Interviewer: How does the starting antibody Fv sit on its target, a CVNH domain-containing protein from Hypocreales?

The target is: MKYSAIILSAGLVATAAAKDVSVCKGTGFTECIPITSAWTCDNLESKDGRPFVSGKVTSWGSCDIFSKSGCTGISNTVDTDGWSKFPFDVLSIRC

The starting design is: VH: QVQLQESGPGLVKPSETLSLTCTVSGSSLSKYVWHWVRQPPGKGLEGLGVIVSETYAYYNSALMSRVTISKDNSKSQVSLKMSSLTAADTAVYYCARRGRSPGLDVWGQGTTVTVSS VL: DIQMTQSPSSLSASLGDRVTISCSASQGIGNDLNWYQQKPDGTVKLLIYYASKLQSGVPSRFSGSGSGTDYTLTISSLQPEDIATYYCQQDYTYPFTFGGGTKLEIK

Modelled complex:
């Protein structure tokens, strides 16, 4: 679910770069954890059960955010500007 | 500057369907969240609903059977439809943007809708 | 749905007065409380978001405070342009709901 393997043969390089995202339990990017995510779905684990309510991409580009586990439910995008409050509680992400 | 302009009929008959359009300039629709809010004469603001993704909206509980909100990114328009109008639906109708932070940070000027026979 | 109760419903004050307007929620809303100003011509603008954050371009005489169910908008020194109706709004859970408004007049 993280990085694609790099296979080198005859000078061809295929790389998949994961993106770094900060997801936060407080509005305005407070109480954050870092996530590294790539092309597969990542469920966001909340150890204390509180939902993730803000977040931003800290590396580059954008990711898809989802209201349910498994990259299901309502979807939107998050980019480097981020959401200081998500349009819905976010349970999974796919970059 | 971001500007929101509501448009639609000023006078509508009871039992008909209201269609309003909010035309947005200076802002992408897809990066933000869009609300409809109304205000009956002499009364307070009442939220009608909010579109939070390309296709999904949350609605006022009392009105959800009669209200539909949609958006068209290519036309930079957010739309409201409300069926089965009564005189109680006479109000000023506003569209508003929710930016990346809490709060409705940009409002249209509002458009007056009168429901009368 | 969360019911928002504002008090007072109307209020008169003199220029330079400190004005407070209260907003109470029917359950805790975790500081997810916004304040709006509606001028007599109907134009609406955001003043305060997330209970206490001042929106860009809003004069510093406006401030917000509170937690849980009880929130306050304060104008530290009333100015003539502050004649308006003020609304609170919770954005803790859908559907978002507004308070009934507080009409502020200058004596």
């Amino acid at each position: 679910m993280k990085y694609s393997a790099i296979i080198l043969s005859a000078g061809l390089v295929a790389t998949a770069a994961a993106k770094d995202v900060s997801v936060c339990k407080g509005t305005g990017f407070t109480e954050c954890i870092p996530i590294t995510s790539a092309w597969t779905c990542d469920n966001l684990e909340s150890k204390d059960g509180r939902p993730f309510v803000s977040g931003k991409v800290t590396s580059w580009g954008s990711c898809d955010i989802f209201s349910k586990s498994g990259c299901t439910g309502i979807s939107n995008t998050v980019d480097t500007d981020g959401w200081s409050k998500f349009p819905f509680d976010v349970l999974s992400i796919r970059c | 500057q971001v500007q929101l302009q509501e448009s639609g009929p000023g006078l509508v008959k009871p039992s008909e369907t209201l269609s309003l359009t909010c035309t947005v300039s200076g802002s992408s629709l897809s990066k933000y969240v869009w609300h409809w809010v109304r205000q009956p004469p002499g009364k307070g603001l009442e939220g009608l609903g909010v579109i939070v993704s390309e296709t999904y909206a949350y609605y006022n509980s009392a009105l959800m059977s009669r209200v539909t909100i949609s958006k068209d990114n290519s036309k930079s328009q957010v739309s409201l439809k409300m069926s089965s109008l009564t005189a109680a639906d006479t109000a000023v109708y506003y569209c508003a943007r929710r930016g990346r932070s809490p709060g409705l940070d940009v409002w249209g000027q509002g458009t007056t809708v009168t429901v009368s026979s | 749905d969360i019911q928002m109760t504002q008090s007072p419903s109307s209020l008169s004050a003199s220029l330079g007065d400190r004005v407070t307007i209260s907003c109470s929620a029917s359950q805790g809303i975790g500081n997810d409380l916004n304040w709006y100003q509606q001028k007599p011509d109907g134009t609406v603008k955001l003043l305060i978001y997330y209970a206490s954050k001042l929106q860009s371009g809003v004069p510093s005489r406006f401030s917000g405070s509170g937690s849980g169910t009880d929130y306050t908008l304060t104008i530290s020194s009333l100015q003539p342009e502050d004649i308006a109706t003020y609304y609170c709004q919770q954005d803790y859970t859908y559907p978002f709901t507004f308070g009934g408004g507080t009409k502020l007049e200058i004596k």

Designer: Numbering each chain sequentially, heavy CDR3 pairs backbone to backbone with target Ser84 and Lys85. Heavy CDR1 covers target Trp83 and Pro87, heavy CDR2 meets target Ile74, and the light chain reaches target Thr27, Lys85 and Pro87. All structures and binding changes here are computed predictions, unconfirmed by measurement.

Interviewer: The first step takes heavy serine 53 to asparagine and light aspartate 32 to arginine. The serine grazes target Ile74, Ser75 and Asn76; the aspartate salt-bridges target Lys85. Would you expect this to help engagement?

Designer: No, it should hinder it greatly. No reliable pose emerges, but arginine may repel target Lys85.

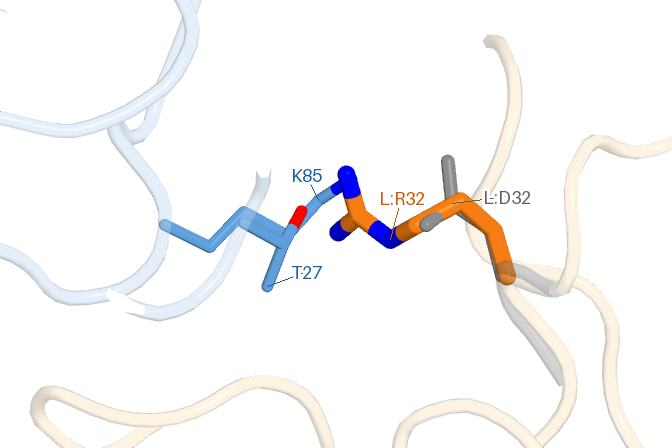
Light aspartate 32 to arginine, overlaid on the earlier pose near target Thr27 and Lys85, with the old side chain gray, the new orange and target residues blue. In every panel, a dashed line is a polar contact in that particular model; the text follows the consensus of the predictions, so the two can differ.

Interviewer: Next come heavy arginine 98 to phenylalanine and light phenylalanine 96 to tryptophan. The arginine rests against target Lys85 and hydrogen-bonds its backbone; light Phe96 makes no lasting contact. Stronger or weaker?

Designer: Much weaker, by prediction. Heavy Phe98 still touches target Lys85, and light Trp96 stays off the target. Despite gains elsewhere, heavy positions 98 and 100 both lose hydrogen bonds to that lysine's backbone, a likely cost.

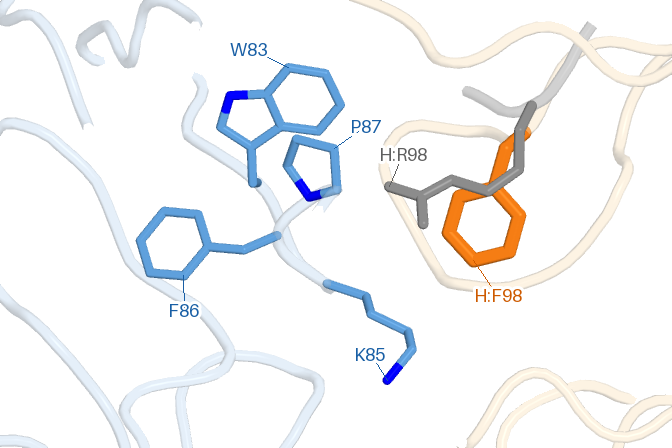
Heavy arginine 98 to phenylalanine, with target Trp83, Lys85, Phe86 and Pro87.

Interviewer: Consider heavy valine 33 to leucine and heavy glycine 99 to proline. The valine lies against target Trp83 and Pro87, and the glycine brushes that tryptophan. Does affinity go up or down?

Designer: Up, in the prediction, so this becomes the reference we build on. Both positions keep their partners, though heavy Ser101 and Pro102 release target Ser84 and Thr27, respectively. Leucine may fill the hydrophobic patch better, or proline may stiffen the loop.

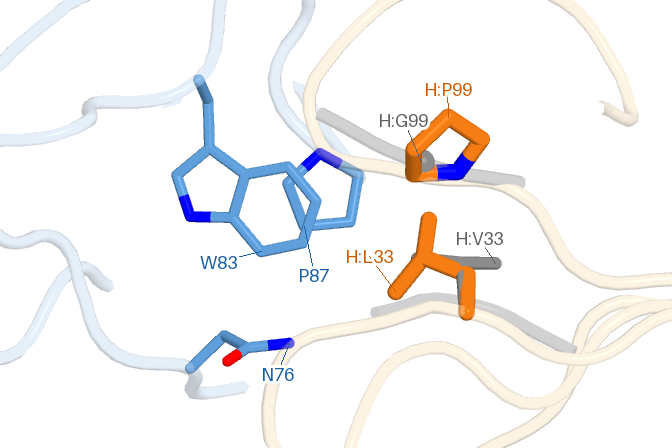
Heavy valine 33 to leucine and glycine 99 to proline, with target Asn76, Trp83 and Pro87.

Interviewer: What's the verdict on heavy leucine 33 to phenylalanine, heavy tyrosine 56 to glutamate and light tyrosine 50 to valine? The leucine covers target Trp83 and Pro87; the tyrosines meet target Ile74 and Thr27, respectively.

Designer: Unfavorable: far weaker predicted binding, with no dependable pose. Phenylalanine may crowd its patch, and glutamate is a poor partner for isoleucine.

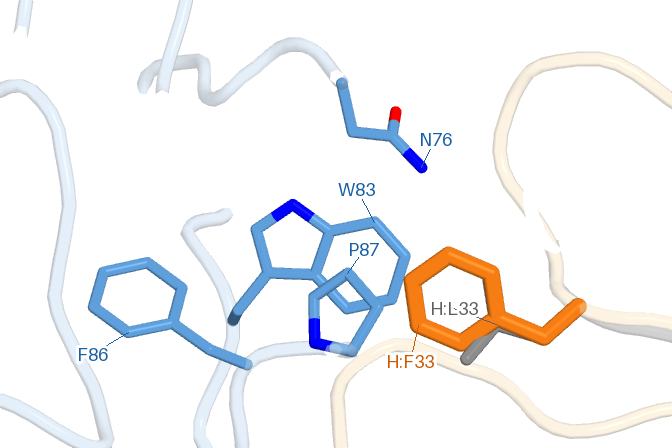
Heavy leucine 33 to phenylalanine, overlaid on the earlier pose near target Trp83 and Pro87.

Interviewer: Heavy Lys31 skims target Trp83, and heavy Ser101 skims target Ser84. After changing lysine 31 to arginine and serine 101 to glutamate, is binding more or less avid?

Designer: More avid, the prediction suggests, making this the reference. Heavy Arg31 salt-bridges target Asp79 and Asp81, while heavy Glu101 remains peripheral. Arginine's broad charged group probably suits the acidic pair, though neither substitution is tested alone.

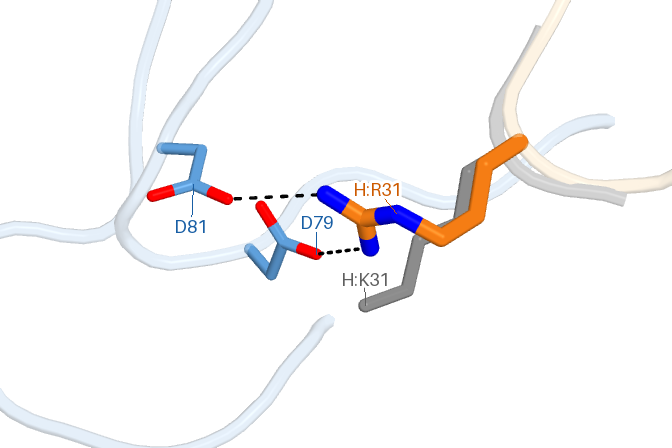
Heavy lysine 31 to arginine, with target Asp79 and Asp81.

Interviewer: Now, all in the heavy chain, take tyrosine 56 to histidine, arginine 98 to phenylalanine and proline 99 to glycine. They touch target Ile74, Lys85 and, faintly, Trp83. How does this variant compare?

Designer: It is predicted to bind far more weakly than the reference. Heavy His56 keeps its partner, but the other two lose theirs. Heavy Arg31 releases target Asp81, and heavy Arg100 loses its backbone bond to target Lys85, suggesting a loosened CDR3.

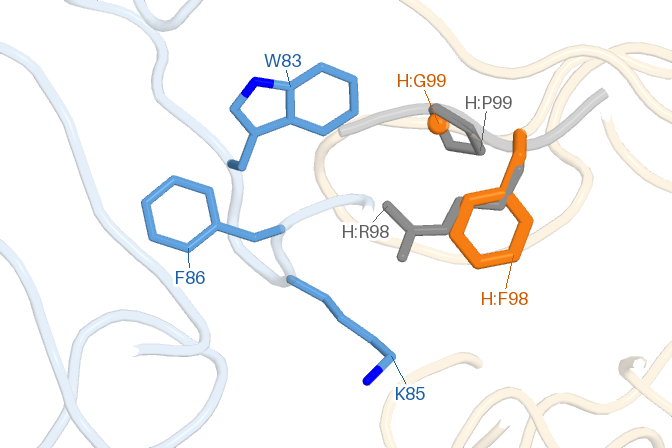
Heavy arginine 98 to phenylalanine and proline 99 to glycine, with target Trp83, Lys85 and Phe86.

Interviewer: Would heavy leucine 33 to tyrosine and light tyrosine 92 to isoleucine help? The leucine sits on target Trp83 and Pro87; light Tyr92 has no consistent partner.

Designer: No, they should hinder engagement severely. The pose is uncertain, but a ring at heavy 33 may again be too bulky.

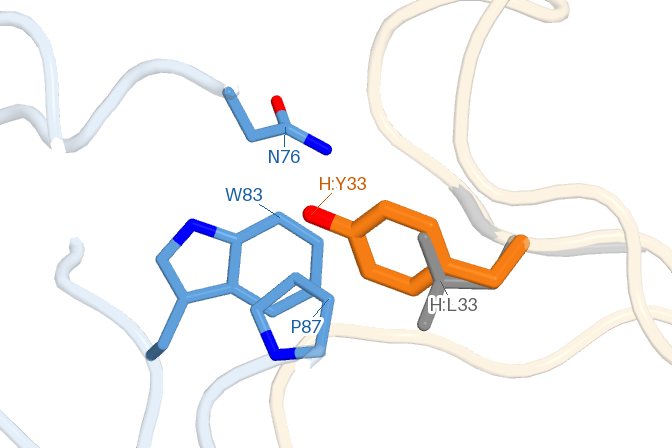
Heavy leucine 33 to tyrosine, overlaid on the earlier pose near target Asn76, Trp83 and Pro87.

Interviewer: Suppose we change heavy tyrosine 56 to tryptophan, heavy arginine 98 to serine and light aspartate 91 to glycine. The first contacts target Ile74; the others hydrogen-bond target Lys85. Stronger or weaker?

Designer: Far weaker, as computed, and without a trustworthy pose. Shortening both residues around target Lys85 may strip away its support.

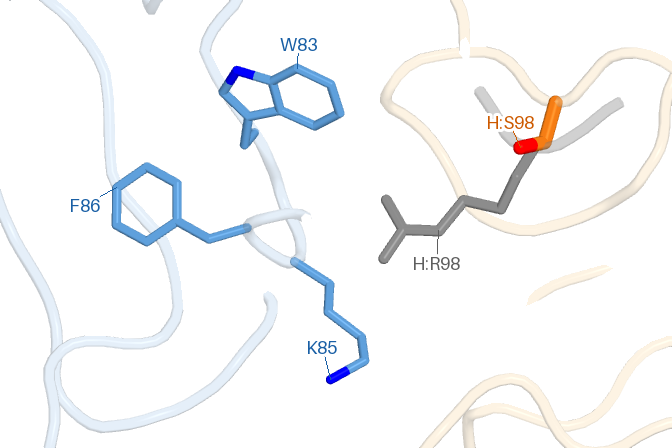
Heavy arginine 98 to serine, with target Trp83, Lys85 and Phe86.

Interviewer: This step takes heavy serine 53 to valine and heavy arginine 100 to asparagine. The serine grazes target Ile74 through Asn76. The arginine leans on target Trp83 and hydrogen-bonds target Thr77, Ser84 and Lys85. Affinity up or down?

Designer: Sharply down, by prediction. Heavy Val53 still only grazes. Heavy Asn100 keeps the backbone pairing but bonds target Gly82 instead of Thr77, and heavy Arg31 loses target Asp81. Arginine's reach and charge may matter beside this acidic loop.

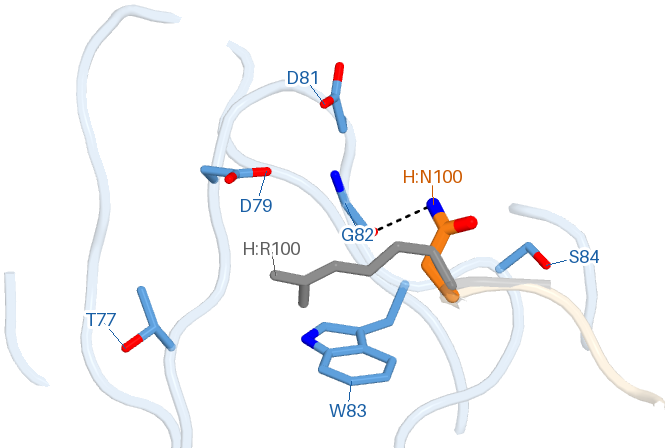
Heavy arginine 100 to asparagine, with target Thr77, Asp79, Asp81, Gly82, Trp83 and Ser84.

Interviewer: Your verdict on heavy tyrosine 56 to histidine, light aspartate 91 to threonine and light phenylalanine 96 to tryptophan? The tyrosine meets target Ile74, the aspartate's backbone bonds target Lys85, and the phenylalanine lacks a regular partner.

Designer: Favorable: stronger predicted binding, and a new reference. Heavy His56 retains target Ile74, light Thr91 only brushes target Lys85, and light Trp96 stays clear. However, light Tyr50 gains hydrogen bonds to target Ser84, and light Tyr94 settles against target Pro87. The benefit may be indirect, through a reseated light chain.

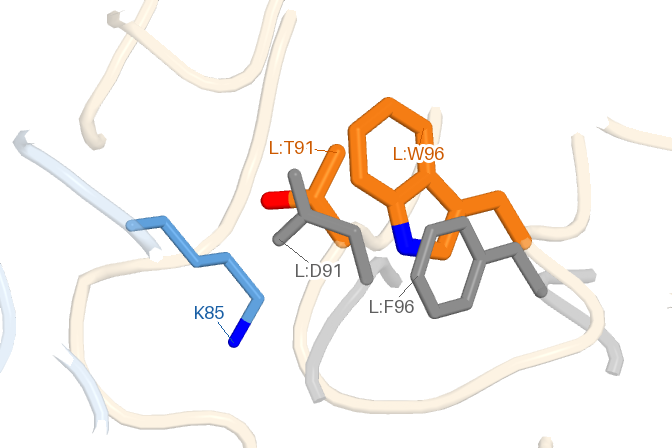
Light aspartate 91 to threonine and phenylalanine 96 to tryptophan, with target Lys85.

Interviewer: Heavy Ser53 skirts target Ile74 through Asn76, while heavy Tyr58 presses on that isoleucine. After serine 53 to histidine and tyrosine 58 to arginine, is binding more or less avid?

Designer: Much less avid, as modelled. Heavy His53 picks up target Ile74, but heavy Arg58 leaves it and hardly reaches target Phe88. Light Tyr94 also loses its packing against target Pro87. This hydrophobic edge probably prefers tyrosine's ring to a charge.

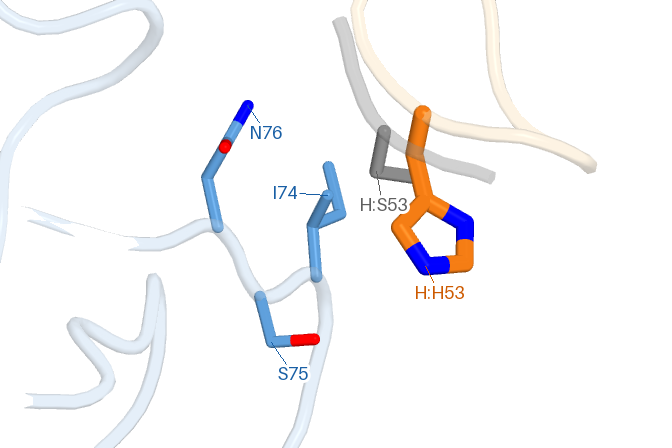
Heavy serine 53 to histidine, with target Ile74, Ser75 and Asn76.

Interviewer: Describe the variant with heavy serine 53 to threonine, heavy proline 102 to serine and light aspartate 32 to serine. The proline rests on target Lys85. The original serine just reaches target Ile74 through Asn76, and the aspartate now only brushes target Thr27 and Lys85.

Designer: It is expected to bind far more weakly than the reference. Without a reliable pose, contacts cannot explain why, though losing proline may relax heavy CDR3.

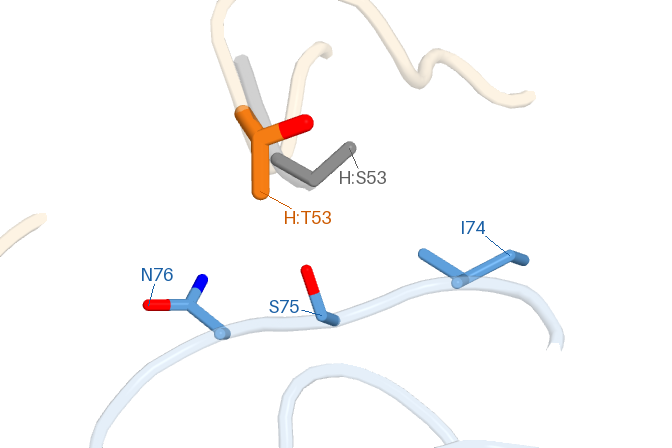
Heavy serine 53 to threonine, overlaid on the earlier pose near target Ile74, Ser75 and Asn76.

Interviewer: Would light tyrosine 50 to aspartate and light tyrosine 94 to tryptophan help? The first covers target Thr27 and hydrogen-bonds target Ser84; the second lies against target Pro87 and bonds its backbone.

Designer: No, they should hinder engagement badly. Neither replacement holds a contact, and heavy Arg98 loses its bond to target Lys85. Both sites plausibly need a ring and hydroxyl together.

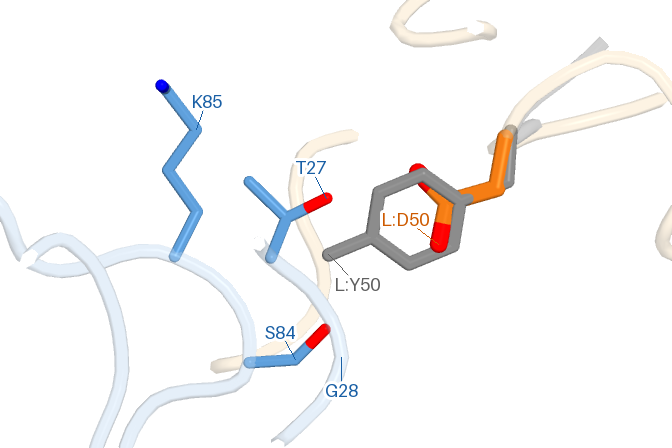
Light tyrosine 50 to aspartate, with target Thr27, Gly28, Ser84 and Lys85.

Interviewer: Take heavy leucine 33 to phenylalanine and heavy arginine 98 to glutamate. The leucine covers target Trp83 and Pro87; the arginine bonds the backbone of target Lys85. Stronger or weaker?

Designer: Much weaker in prediction, with no settled pose. Glutamate cannot donate that hydrogen bond, and phenylalanine may add crowding.

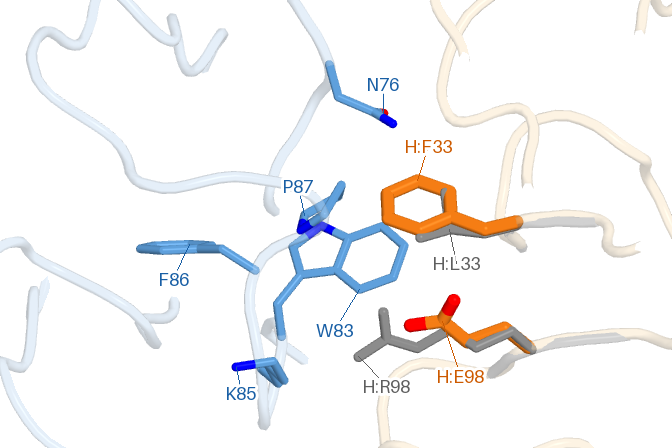
Heavy leucine 33 to phenylalanine and arginine 98 to glutamate, overlaid on the earlier pose near target Trp83, Lys85 and Pro87.

Interviewer: Light Thr91 grazes target Lys85, and light Tyr94 holds target Pro87. Do threonine 91 to asparagine and tyrosine 94 to arginine push affinity up or down?

Designer: Far down, as computed. Light Asn91 gains a backbone hydrogen bond to target Lys85, but light Arg94 finds no stable partner. Losing tyrosine's packing and hydrogen bond probably outweighs the gain.

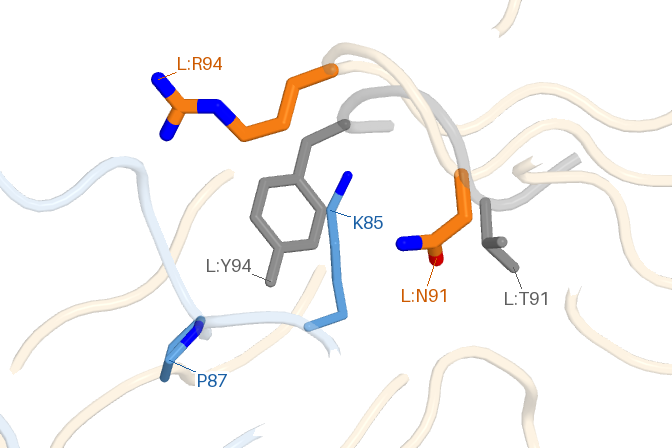
Light tyrosine 94 to arginine and threonine 91 to asparagine, with target Lys85 and Pro87.

Interviewer: In the heavy chain, change serine 30 to aspartate, arginine 31 to aspartate and leucine 33 to valine. On the target, the serine brushes Asn76, the arginine bridges Asp79 and Asp81, and the leucine covers Trp83 and Pro87. More or less avid?

Designer: Far less avid, by prediction. Neither new aspartate engages, heavy Val33 misses target Pro87, and light Tyr50 loses its bonds to target Ser84. The target's acidic pair likely repels the added negative charges.

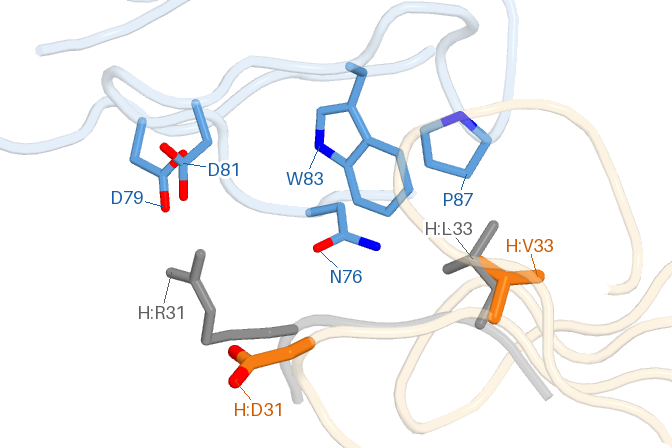
Heavy leucine 33 to valine and arginine 31 to aspartate, with target Asp79, Asp81, Trp83 and Pro87.

Interviewer: Which design is best overall?

Designer: The reference from step ten, predicted to bind far better than the start, with a confidently modelled interface. It carries heavy Arg31, Leu33, His56, Pro99 and Glu101, plus light Thr91 and Trp96.

Its sequence is: VH: QVQLQESGPGLVKPSETLSLTCTVSGSSLSRYLWHWVRQPPGKGLEGLGVIVSETHAYYNSALMSRVTISKDNSKSQVSLKMSSLTAADTAVYYCARRPREPGLDVWGQGTTVTVSS VL: DIQMTQSPSSLSASLGDRVTISCSASQGIGNDLNWYQQKPDGTVKLLIYYASKLQSGVPSRFSGSGSGTDYTLTISSLQPEDIATYYCQQTYTYPWTFGGGTKLEIK

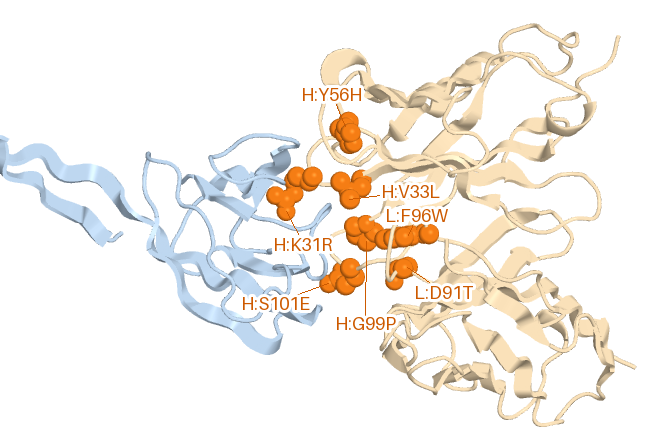
The whole final complex, target pale blue and binder pale orange, with side chains that differ from the start as orange spheres.

Interviewer: What does this target want from a binder?

Designer: The substitutions come in groups, so individual preferences are inferred. The predictions favor arginines at heavy 31 and 100 beside target Asp79 and Asp81, and another at heavy 98 to bond the backbone of target Lys85. They favor a medium aliphatic side chain, leucine, at heavy 33 over target Trp83 and Pro87, and rings at heavy 56 and 58 against target Ile74. Tyrosines at light 50 and 94 supply both packing and hydrogen bonds to target Ser84 and Pro87. Prolines at heavy 99 and 102 may steady the backbone pairing with target Ser84 and Lys85.

The predictions disfavor aromatics at heavy 33, acids at heavy 30 and 31, and replacing those arginines or light-chain tyrosines. Every variant that enlarges heavy Ser53 also fares poorly, so keeping it small looks safest.